An isoleucine on a helix of the target, a transposase, sits at the centre of this site, where all three binding loops of a nanobody meet. Nothing here has been measured: structures and effects on binding alike are computed.

Target sequence: MTKTIPTVDEHNIRQVVGVDVGVNFLAAAYDSQGKTTFFNGRKIKHMRAKYKRMRKTLQQKGTASARRKLKTIGQRENRWMTDVNHAVTKALVRQYGERTLFVLEDLTGIREKTERVRIHDRYETVSWAFYQFRQMLEYKARLHGSKVMVVAPHYTSLTCPKCGHTEKANRNKRTHTFCCRTCGYTSNDDRIGAMNLQRKGIEYIVEGTTQA

Starting nanobody: QVQLQESGGGLVQAGGSLRLSCTTSGFTGRSYADSWFRQAPGEEREFVGAIRLFGYPTDYADSVKGRFTISRDNAKNTFYLQMNSLKTEDTAVYYCAAFRKVLYGTYPEELYDYWGQGTQVTVSS

This is the structural model for those sequences.
């Protein structure tokens, strides 16, 4: 039986979810109920640290055998990252349901320009994983009657969602705290990016309805 | 030209209920935070509460939490203040206001772009 996919437009959106995907594939979602949900953070951090140690050990050896193992480990890590992206994107669309606007930061734009010619390492692997996540979420959201919006990167983890002040000192990565230097708003720093992405999605809906 | 117009004010006995309405016109889009303020005689205007687009988290002044509820009807371009369990200290001129900037913080009065003319609410003992 063919399933009818609901049409989604800005007037039909019932909630906006900001989704911040970190370089270690820690994903945070901030929703219209003001709730923050973290996806696979501890397990992802553990496995990425494991692969990082394995690569470092083999790179230090420098033998032909070590180089062959590096290829195998790289392929295994890529399959694992793909499985993580599939699981997180599936969880997102199932948790929030239809008529949801998911908002992502466009991390591919940072890496598309001249950096491909200088770097053939972990940076390219991270860029591929972000692009894959976006593609998977766009596909799954469409099937669930939801939509994805992508916004330009712009200091989302350093901007106060309460007053808009942006400053590097707002965030202390060591203590995992955000404290706005202007208004004093304090929060765990891992959710700030998702909150600001949600704000940008709401701004789009506010501005989009002004065009009618 | 954007206009906000309050209605539903009046005289009510303590413990009673009253619903204020704010009808908006002239907007080319949607407001992010639809808000109510009030001003009692001889006092500064104070924030009562706000409802944000998509209805998450609604902020209320401590003095009215649990008694007042803000709701919105987008089809009618109207938002409401339902006031229950009214007290004599709720007597004031009530103003509706609209705030279009998307922030999750407090609602400083000076940042509101549009205001109604006010409606009197009087709570007698």
């Amino acid at each position: 039986m063919t399933k009818t996919i609901p049409t989604v437009d800005e007037h039909n959106i019932r909630q906006v979810v900001g989704v911040d995907v970190g370089v270690n594939f820690l994903a945070a979602a901030y929703d219209s109920q003001g709730k923050t949900t973290f996806f696979n953070g501890r397990k992802i951090k553990h496995m990425r640290a494991k692969y990082k140690r394995m690569r470092k050990t083999l790179q230090q050896k420098g033998t032909a055998s070590a180089r062959r193992k590096l290829k195998t480990i790289g392929q295994r890590e890529n399959r694992w990252m793909t499985d993580v992206n599939h699981a997180v994107t599936k969880a997102l669309v199932r948790q929030y349901g239809e008529r949801t606007l998911f908002v992502l930061e466009d991390l591919t734009g940072i890496r598309e320009k001249t950096e491909r010619v200088r770097i053939h390492d972990r940076y390219e692997t991270v860029s591929w994983a972000f692009y894959q996540f976006r593609q998977m979420l766009e596909y799954k959201a469409r099937l669930h009657g939801s939509k994805v919006m992508v916004v330009a990167p712009h200091y989302t983890s350093l901007t106060c969602p309460k007053c808009g002040h942006t400053e590097k000192a707002n965030r202390n990565k060591r203590t995992h705290t955000f404290c706005c230097r202007t208004c004093g708003y304090t929060s765990n720093d891992d959710r700030i990016g998702a909150m600001n992405l949600q704000r940008k999605g709401i701004e789009y809906i506010v501005e989009g309805t002004t065009q009618a | 030209q954007v206009q906000l117009q309050e209605s539903g004010g009046g005289l009510v006995q303590a413990g009673g209920s009253l619903r204020l309405s704010c009808t908006t016109s002239g907007f080319t889009g949607r407001s992010y935070a639809d808000s109510w303020f009030r001003q009692a005689p001889g006092e500064e205007r104070e924030f009562v509460g706000a409802i944000r687009l998509f209805g998450y988290p609604t902020d209320y002044a401590d003095s009215v939490k649990g008694r007042f509820t803000i709701s919105r009807d987008n089809a009618k371009n109207t938002f409401y203040l339902q006031m229950n369990s009214l007290k004599t200290e709720d007597t004031a001129v009530y103003y509706c206001a609209a705030f279009r900037k998307v922030l999750y913080g407090t609602y400083p009065e000076e940042l509101y772009d549009y205001w109604g003319q006010g409606t009197q609410v009087t709570v007698s003992s």

Numbering runs sequentially along each chain, not by an antibody scheme. The central isoleucine is target Ile202, and all mutations are in the binder.

## Round 1: Leu103Thr

There is reason to expect that Leu103Thr makes binding neither stronger nor weaker. The CDR3 leucine rests against target Lys162 and Cys163, whereas threonine finds no lasting partner. Binder Tyr104 loses two hydrogen bonds and Tyr56 leaves target Ser32, but binder Arg30 gains a possibly compensating bond to the backbone of target Ile13. Leucine stays.

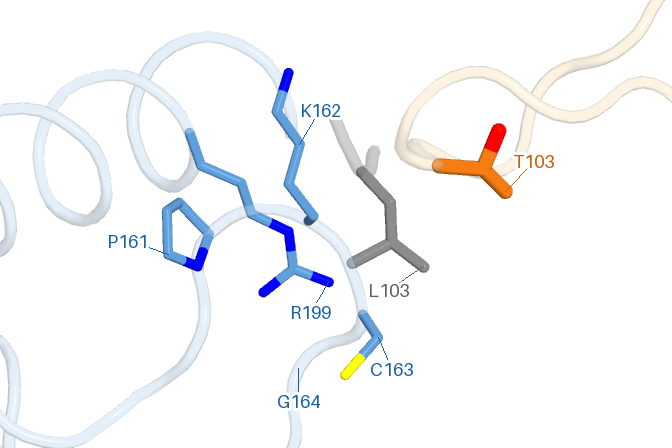
Leu103Thr, with the old side chain gray, the new one orange, and target residues including Lys162, Cys163 and Arg199 blue. Only one of the repeated predictions is pictured each time, with dashes for its possible hydrogen bonds; the text follows the consensus of the predictions, so the two can differ.

## Round 2: Val102Lys

The Val102Lys variant is predicted to bind less strongly. This CDR3 valine nestles among target Arg199, Ile202 and Glu203, and its backbone hydrogen-bonds to Arg199. With lysine, the binder cannot be placed reliably, suggesting that a long, charged side chain suits this patch poorly.

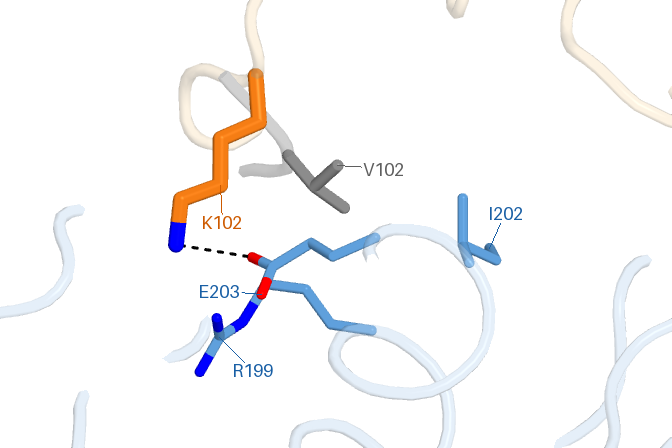
Val102Lys beside target Arg199, Ile202 and Glu203.

## Round 3: Arg100Thr

With Arg100Thr in place, predicted binding stays about level. The CDR3 arginine only grazes target Val206 and Thr210, and threonine is similarly peripheral, near Val206 and Thr209. Neither seems to contribute much, and arginine is kept.

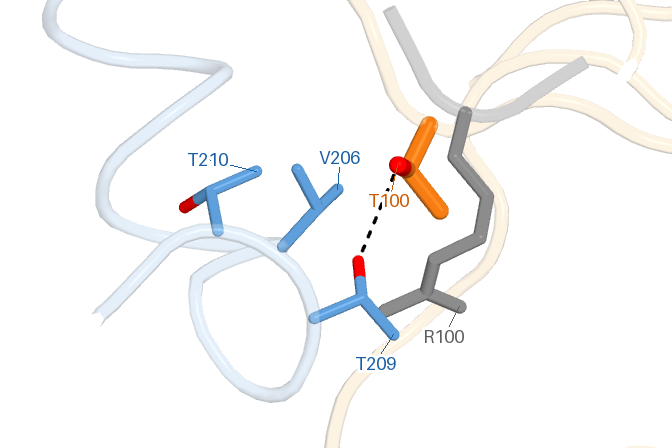
Arg100Thr with target Val206, Thr209 and Thr210.

## Round 4: Gly105Val

For this binder, Gly105Val is expected to hinder binding. Gly105 in CDR3 shares a backbone hydrogen bond with target Lys162, while the variant has no dependable bound arrangement. A branched side chain may obstruct the close approach of the two backbones.

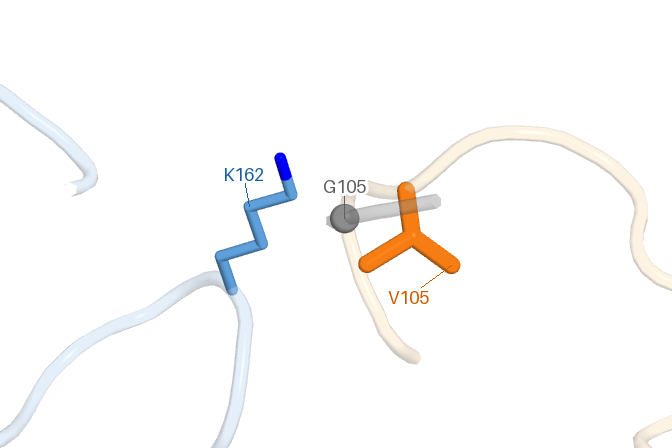
Gly105Val beside target Lys162.

## Round 5: Tyr32Leu

In our computational screen, Tyr32Leu is predicted to weaken binding greatly. The CDR1 tyrosine lies against target Ile202, and with leucine the binder's position becomes uncertain. Since leucine is also hydrophobic, the ring's shape or reach probably matters.

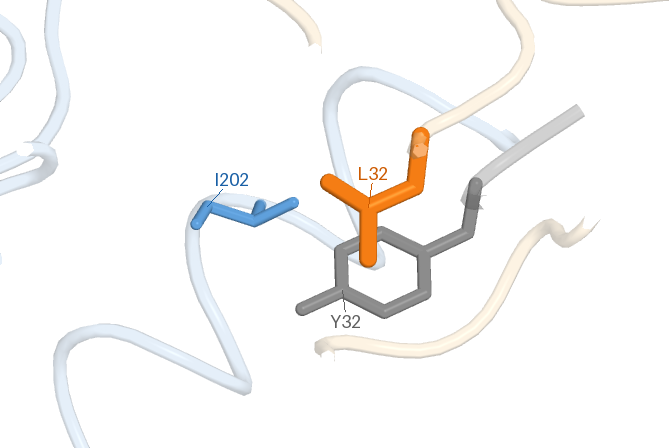
Tyr32Leu beside target Ile202.

## Round 6: Phe54Arg

There is reason to expect that Phe54Arg makes binding much weaker. Phe54 in CDR2 fits among target Ile13, Arg14, Val16, Ile202 and Ile205. The variant yields no convincing complex, plausibly because it brings a positive charge into a mostly nonpolar patch that already borders an arginine.

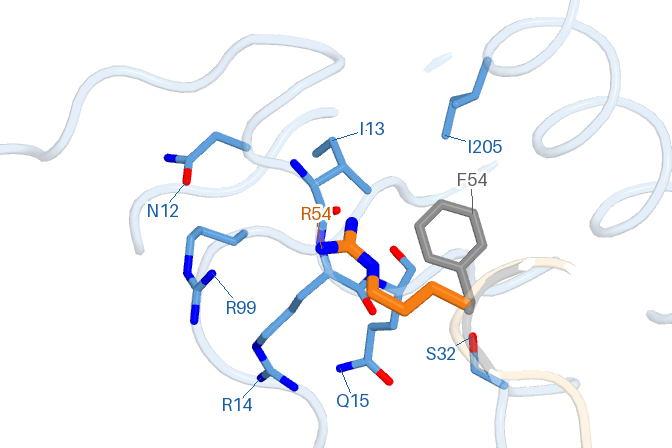
Phe54Arg laid onto the earlier design's pose, with target residues including Ile13, Arg14 and Ile205.

## Round 7: Gly105Ala

The Gly105Ala variant is expected to bind less strongly. The binder's placement is again doubtful, so the backbone bond to target Lys162 cannot be confirmed. Even a methyl group seems too much, either for the space available or for the loop's conformation.

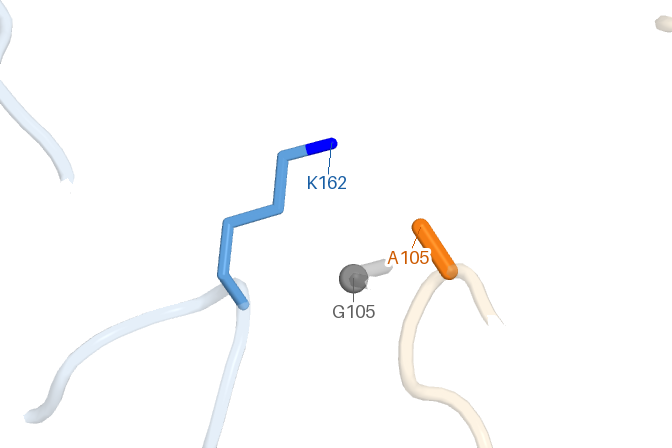
Gly105Ala next to target Lys162.

## Round 8: Phe54Val

With Phe54Val in place, predicted binding falls sharply, and no clear binding geometry emerges. Valine is nonpolar, but it is probably too short to span target Ile13, Val16, Ile202 and Ile205 as the ring does.

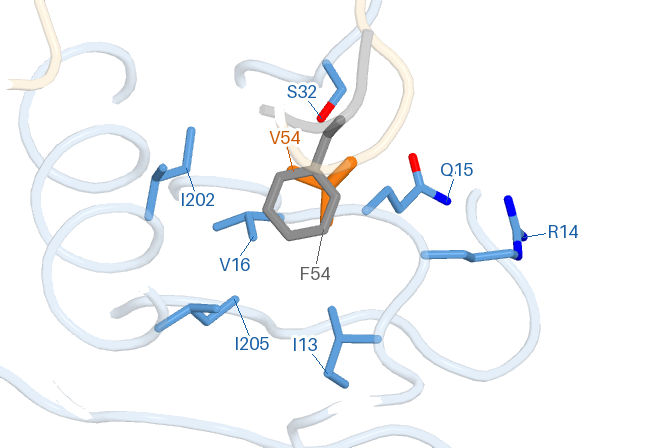
Phe54Val with target residues including Ile13, Val16, Ile202 and Ile205.

## Round 9: Gly105Gln

For this binder, Gly105Gln is predicted to hinder binding. Glycine's backbone pairing with target Lys162 once more gives way to an uncertain complex. Polar glutamine fares like valine and alanine, which points to a need for glycine itself.

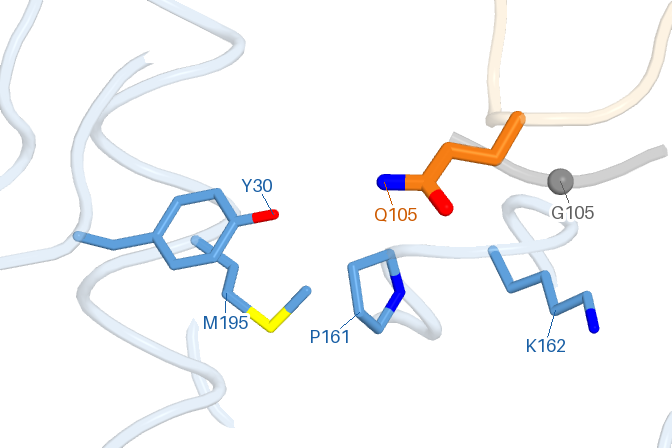
Gly105Gln with target Tyr30, Pro161, Lys162 and Met195.

## Round 10: Val102Gln

Our screen predicts that Val102Gln weakens binding severely. Valine's fit against target Arg199, Ile202 and Glu203 has no reliable counterpart in the variant. A flexible amide is probably a poor cover for the isoleucine and the carbon stems of its charged neighbours.

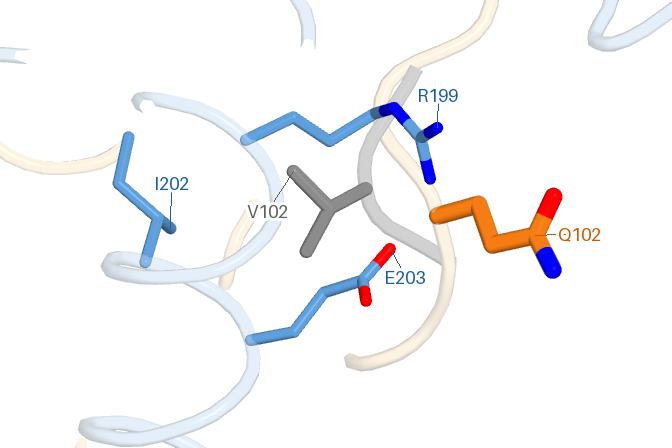
Val102Gln beside target Arg199, Ile202 and Glu203.

## Round 11: Ser31Ile

There is reason to expect that Ser31Ile makes binding stronger. Neither residue at this CDR1 position holds a steady contact with the target. Elsewhere, binder Tyr56 leaves target Ser32, and binder Tyr104 loses its bond to the backbone of target Arg199, so the contacts do not explain the gain. This variant becomes the best design so far, and Ile31 is carried forward.

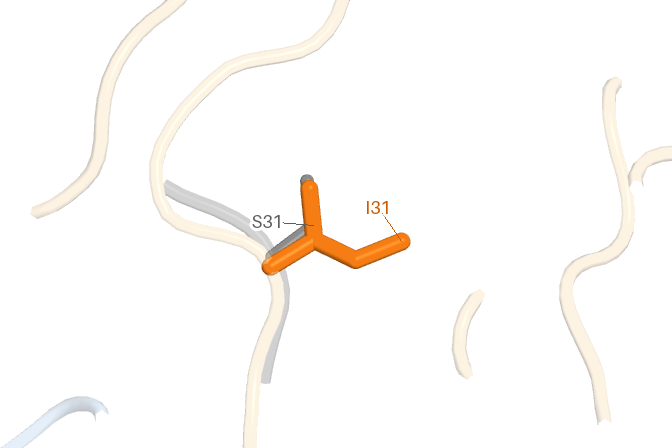
Ser31Ile, with no target residue close enough to draw.

## Round 12: Gly29Leu

The Gly29Leu variant is predicted to bind far less strongly than the best design so far. Both residues merely brush target Val206 from CDR1. Binder Tyr56 regains target Ser32, but binder Tyr104 no longer rests on target Pro161, and binder Gly105 loses its bond to target Lys162. Replacing glycine may reshape CDR1 enough to unsettle CDR3.

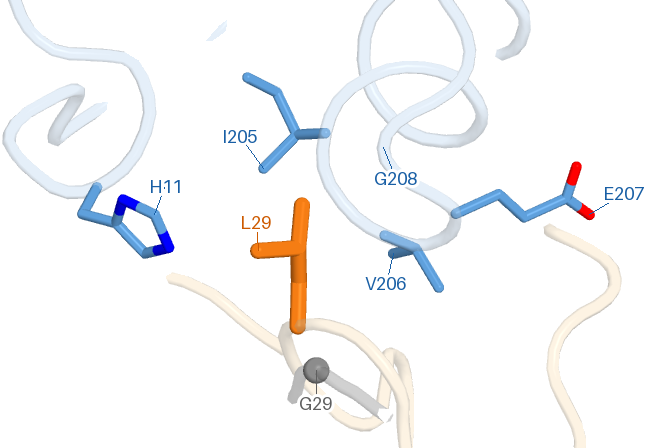
Gly29Leu, with the old binder laid onto the new pose, near target residues including Ile205, Val206 and Glu207.

## Round 13: Leu103Arg

With Leu103Arg in place, computed binding falls steeply. Arginine gives up leucine's contacts with target Lys162 and Cys163 and only skims target Arg199. Binder Val102 and Tyr104 lose hydrogen bonds, although binder Arg30 and Arg100 gain contacts. Since threonine is tolerated here, the likely trouble is added length or positive charge near the target's lysine and arginine.

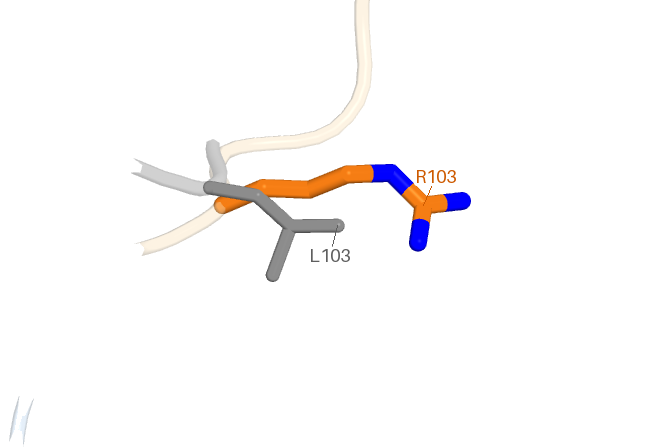
Leu103Arg, with the old binder laid onto the new pose and no target residue close enough to draw.

## Round 14: Val102Ser

For this binder, Val102Ser is expected to hinder binding greatly. No trustworthy complex results, and serine probably offers too little nonpolar surface to replace valine against target Ile202. Like lysine and glutamine, it puts a polar group where a compact hydrocarbon seems preferred.

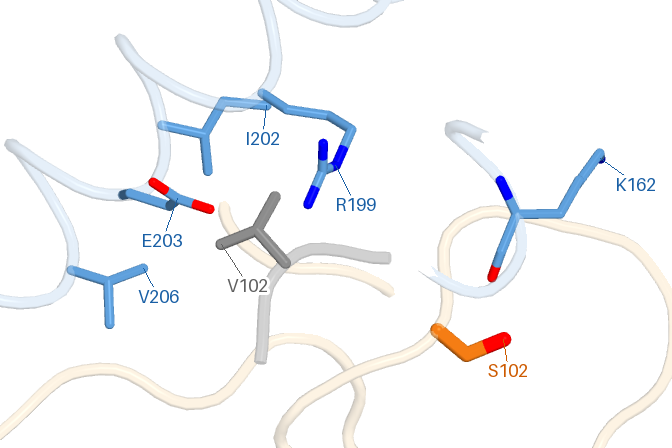
Val102Ser laid onto the earlier design's pose, with target residues including Arg199, Ile202 and Glu203.

## Round 15: Arg30Asn

In our computational screen, Arg30Asn is predicted to weaken binding by a large margin. In the best design so far, this CDR1 residue shares a backbone hydrogen bond with target Val206, and asparagine keeps it. Arginine's length or charge may matter, but the contacts leave the loss unexplained.

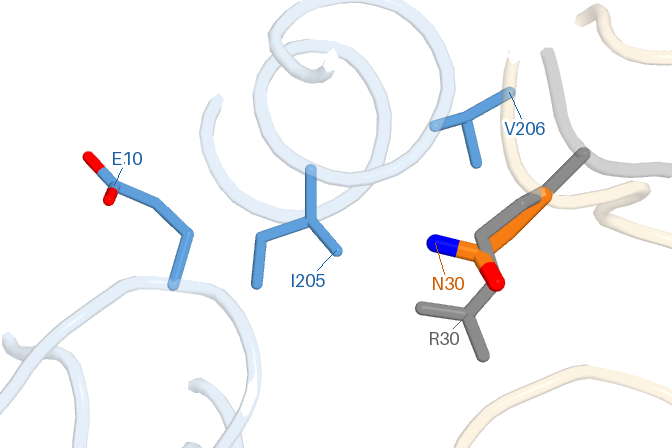
Arg30Asn with target Glu10, Ile205 and Val206.

## Round 16: Thr58Pro

There is reason to expect that Thr58Pro makes binding much stronger. Neither residue at this CDR2 position engages the target steadily, although binder Arg100 now settles against target Val206. Proline restricts the backbone and might steady the loop bearing Phe54, but the contacts alone do not explain so large a gain. The mutation is kept.

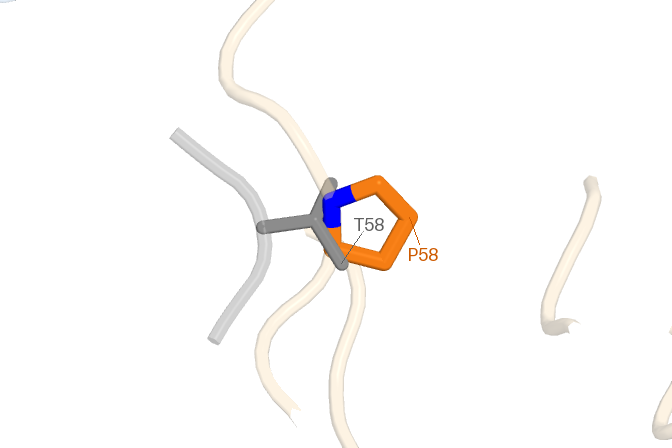
Thr58Pro, with no target residue near enough to show.

## What the predictions favor

The best design overall carries Ser31Ile and Thr58Pro and is predicted to bind far more strongly than the starting nanobody.

Final sequence: QVQLQESGGGLVQAGGSLRLSCTTSGFTGRIYADSWFRQAPGEEREFVGAIRLFGYPPDYADSVKGRFTISRDNAKNTFYLQMNSLKTEDTAVYYCAAFRKVLYGTYPEELYDYWGQGTQVTVSS

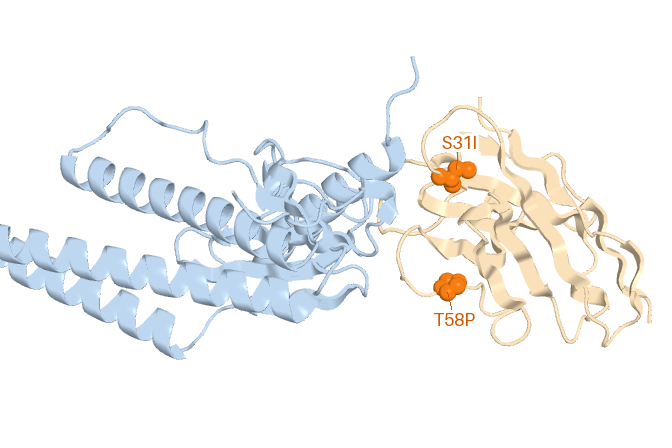
The whole final complex, with the target pale blue, the binder pale orange, and the Ser31Ile and Thr58Pro side chains as orange spheres.

The predictions favor a nonpolar cover over target Ile202, made of aromatic rings at binder positions 32 and 54 and a compact valine at 102. Beside it, binder Tyr104 and Gly105 form backbone hydrogen bonds with target Pro161 and Lys162, and the tyrosine also bonds to target Gln198. Binder position 103 accepts leucine or threonine. Around this core, the favored binder residues are Gly29, Arg30, Ile31 and Pro58, the last two apparently acting indirectly.

For predicted binding, the changes to avoid are loss of the ring at 32 or 54, polar or charged residues at 102, arginine at 103, leucine at 29, asparagine at 30, and even a small side chain at 105.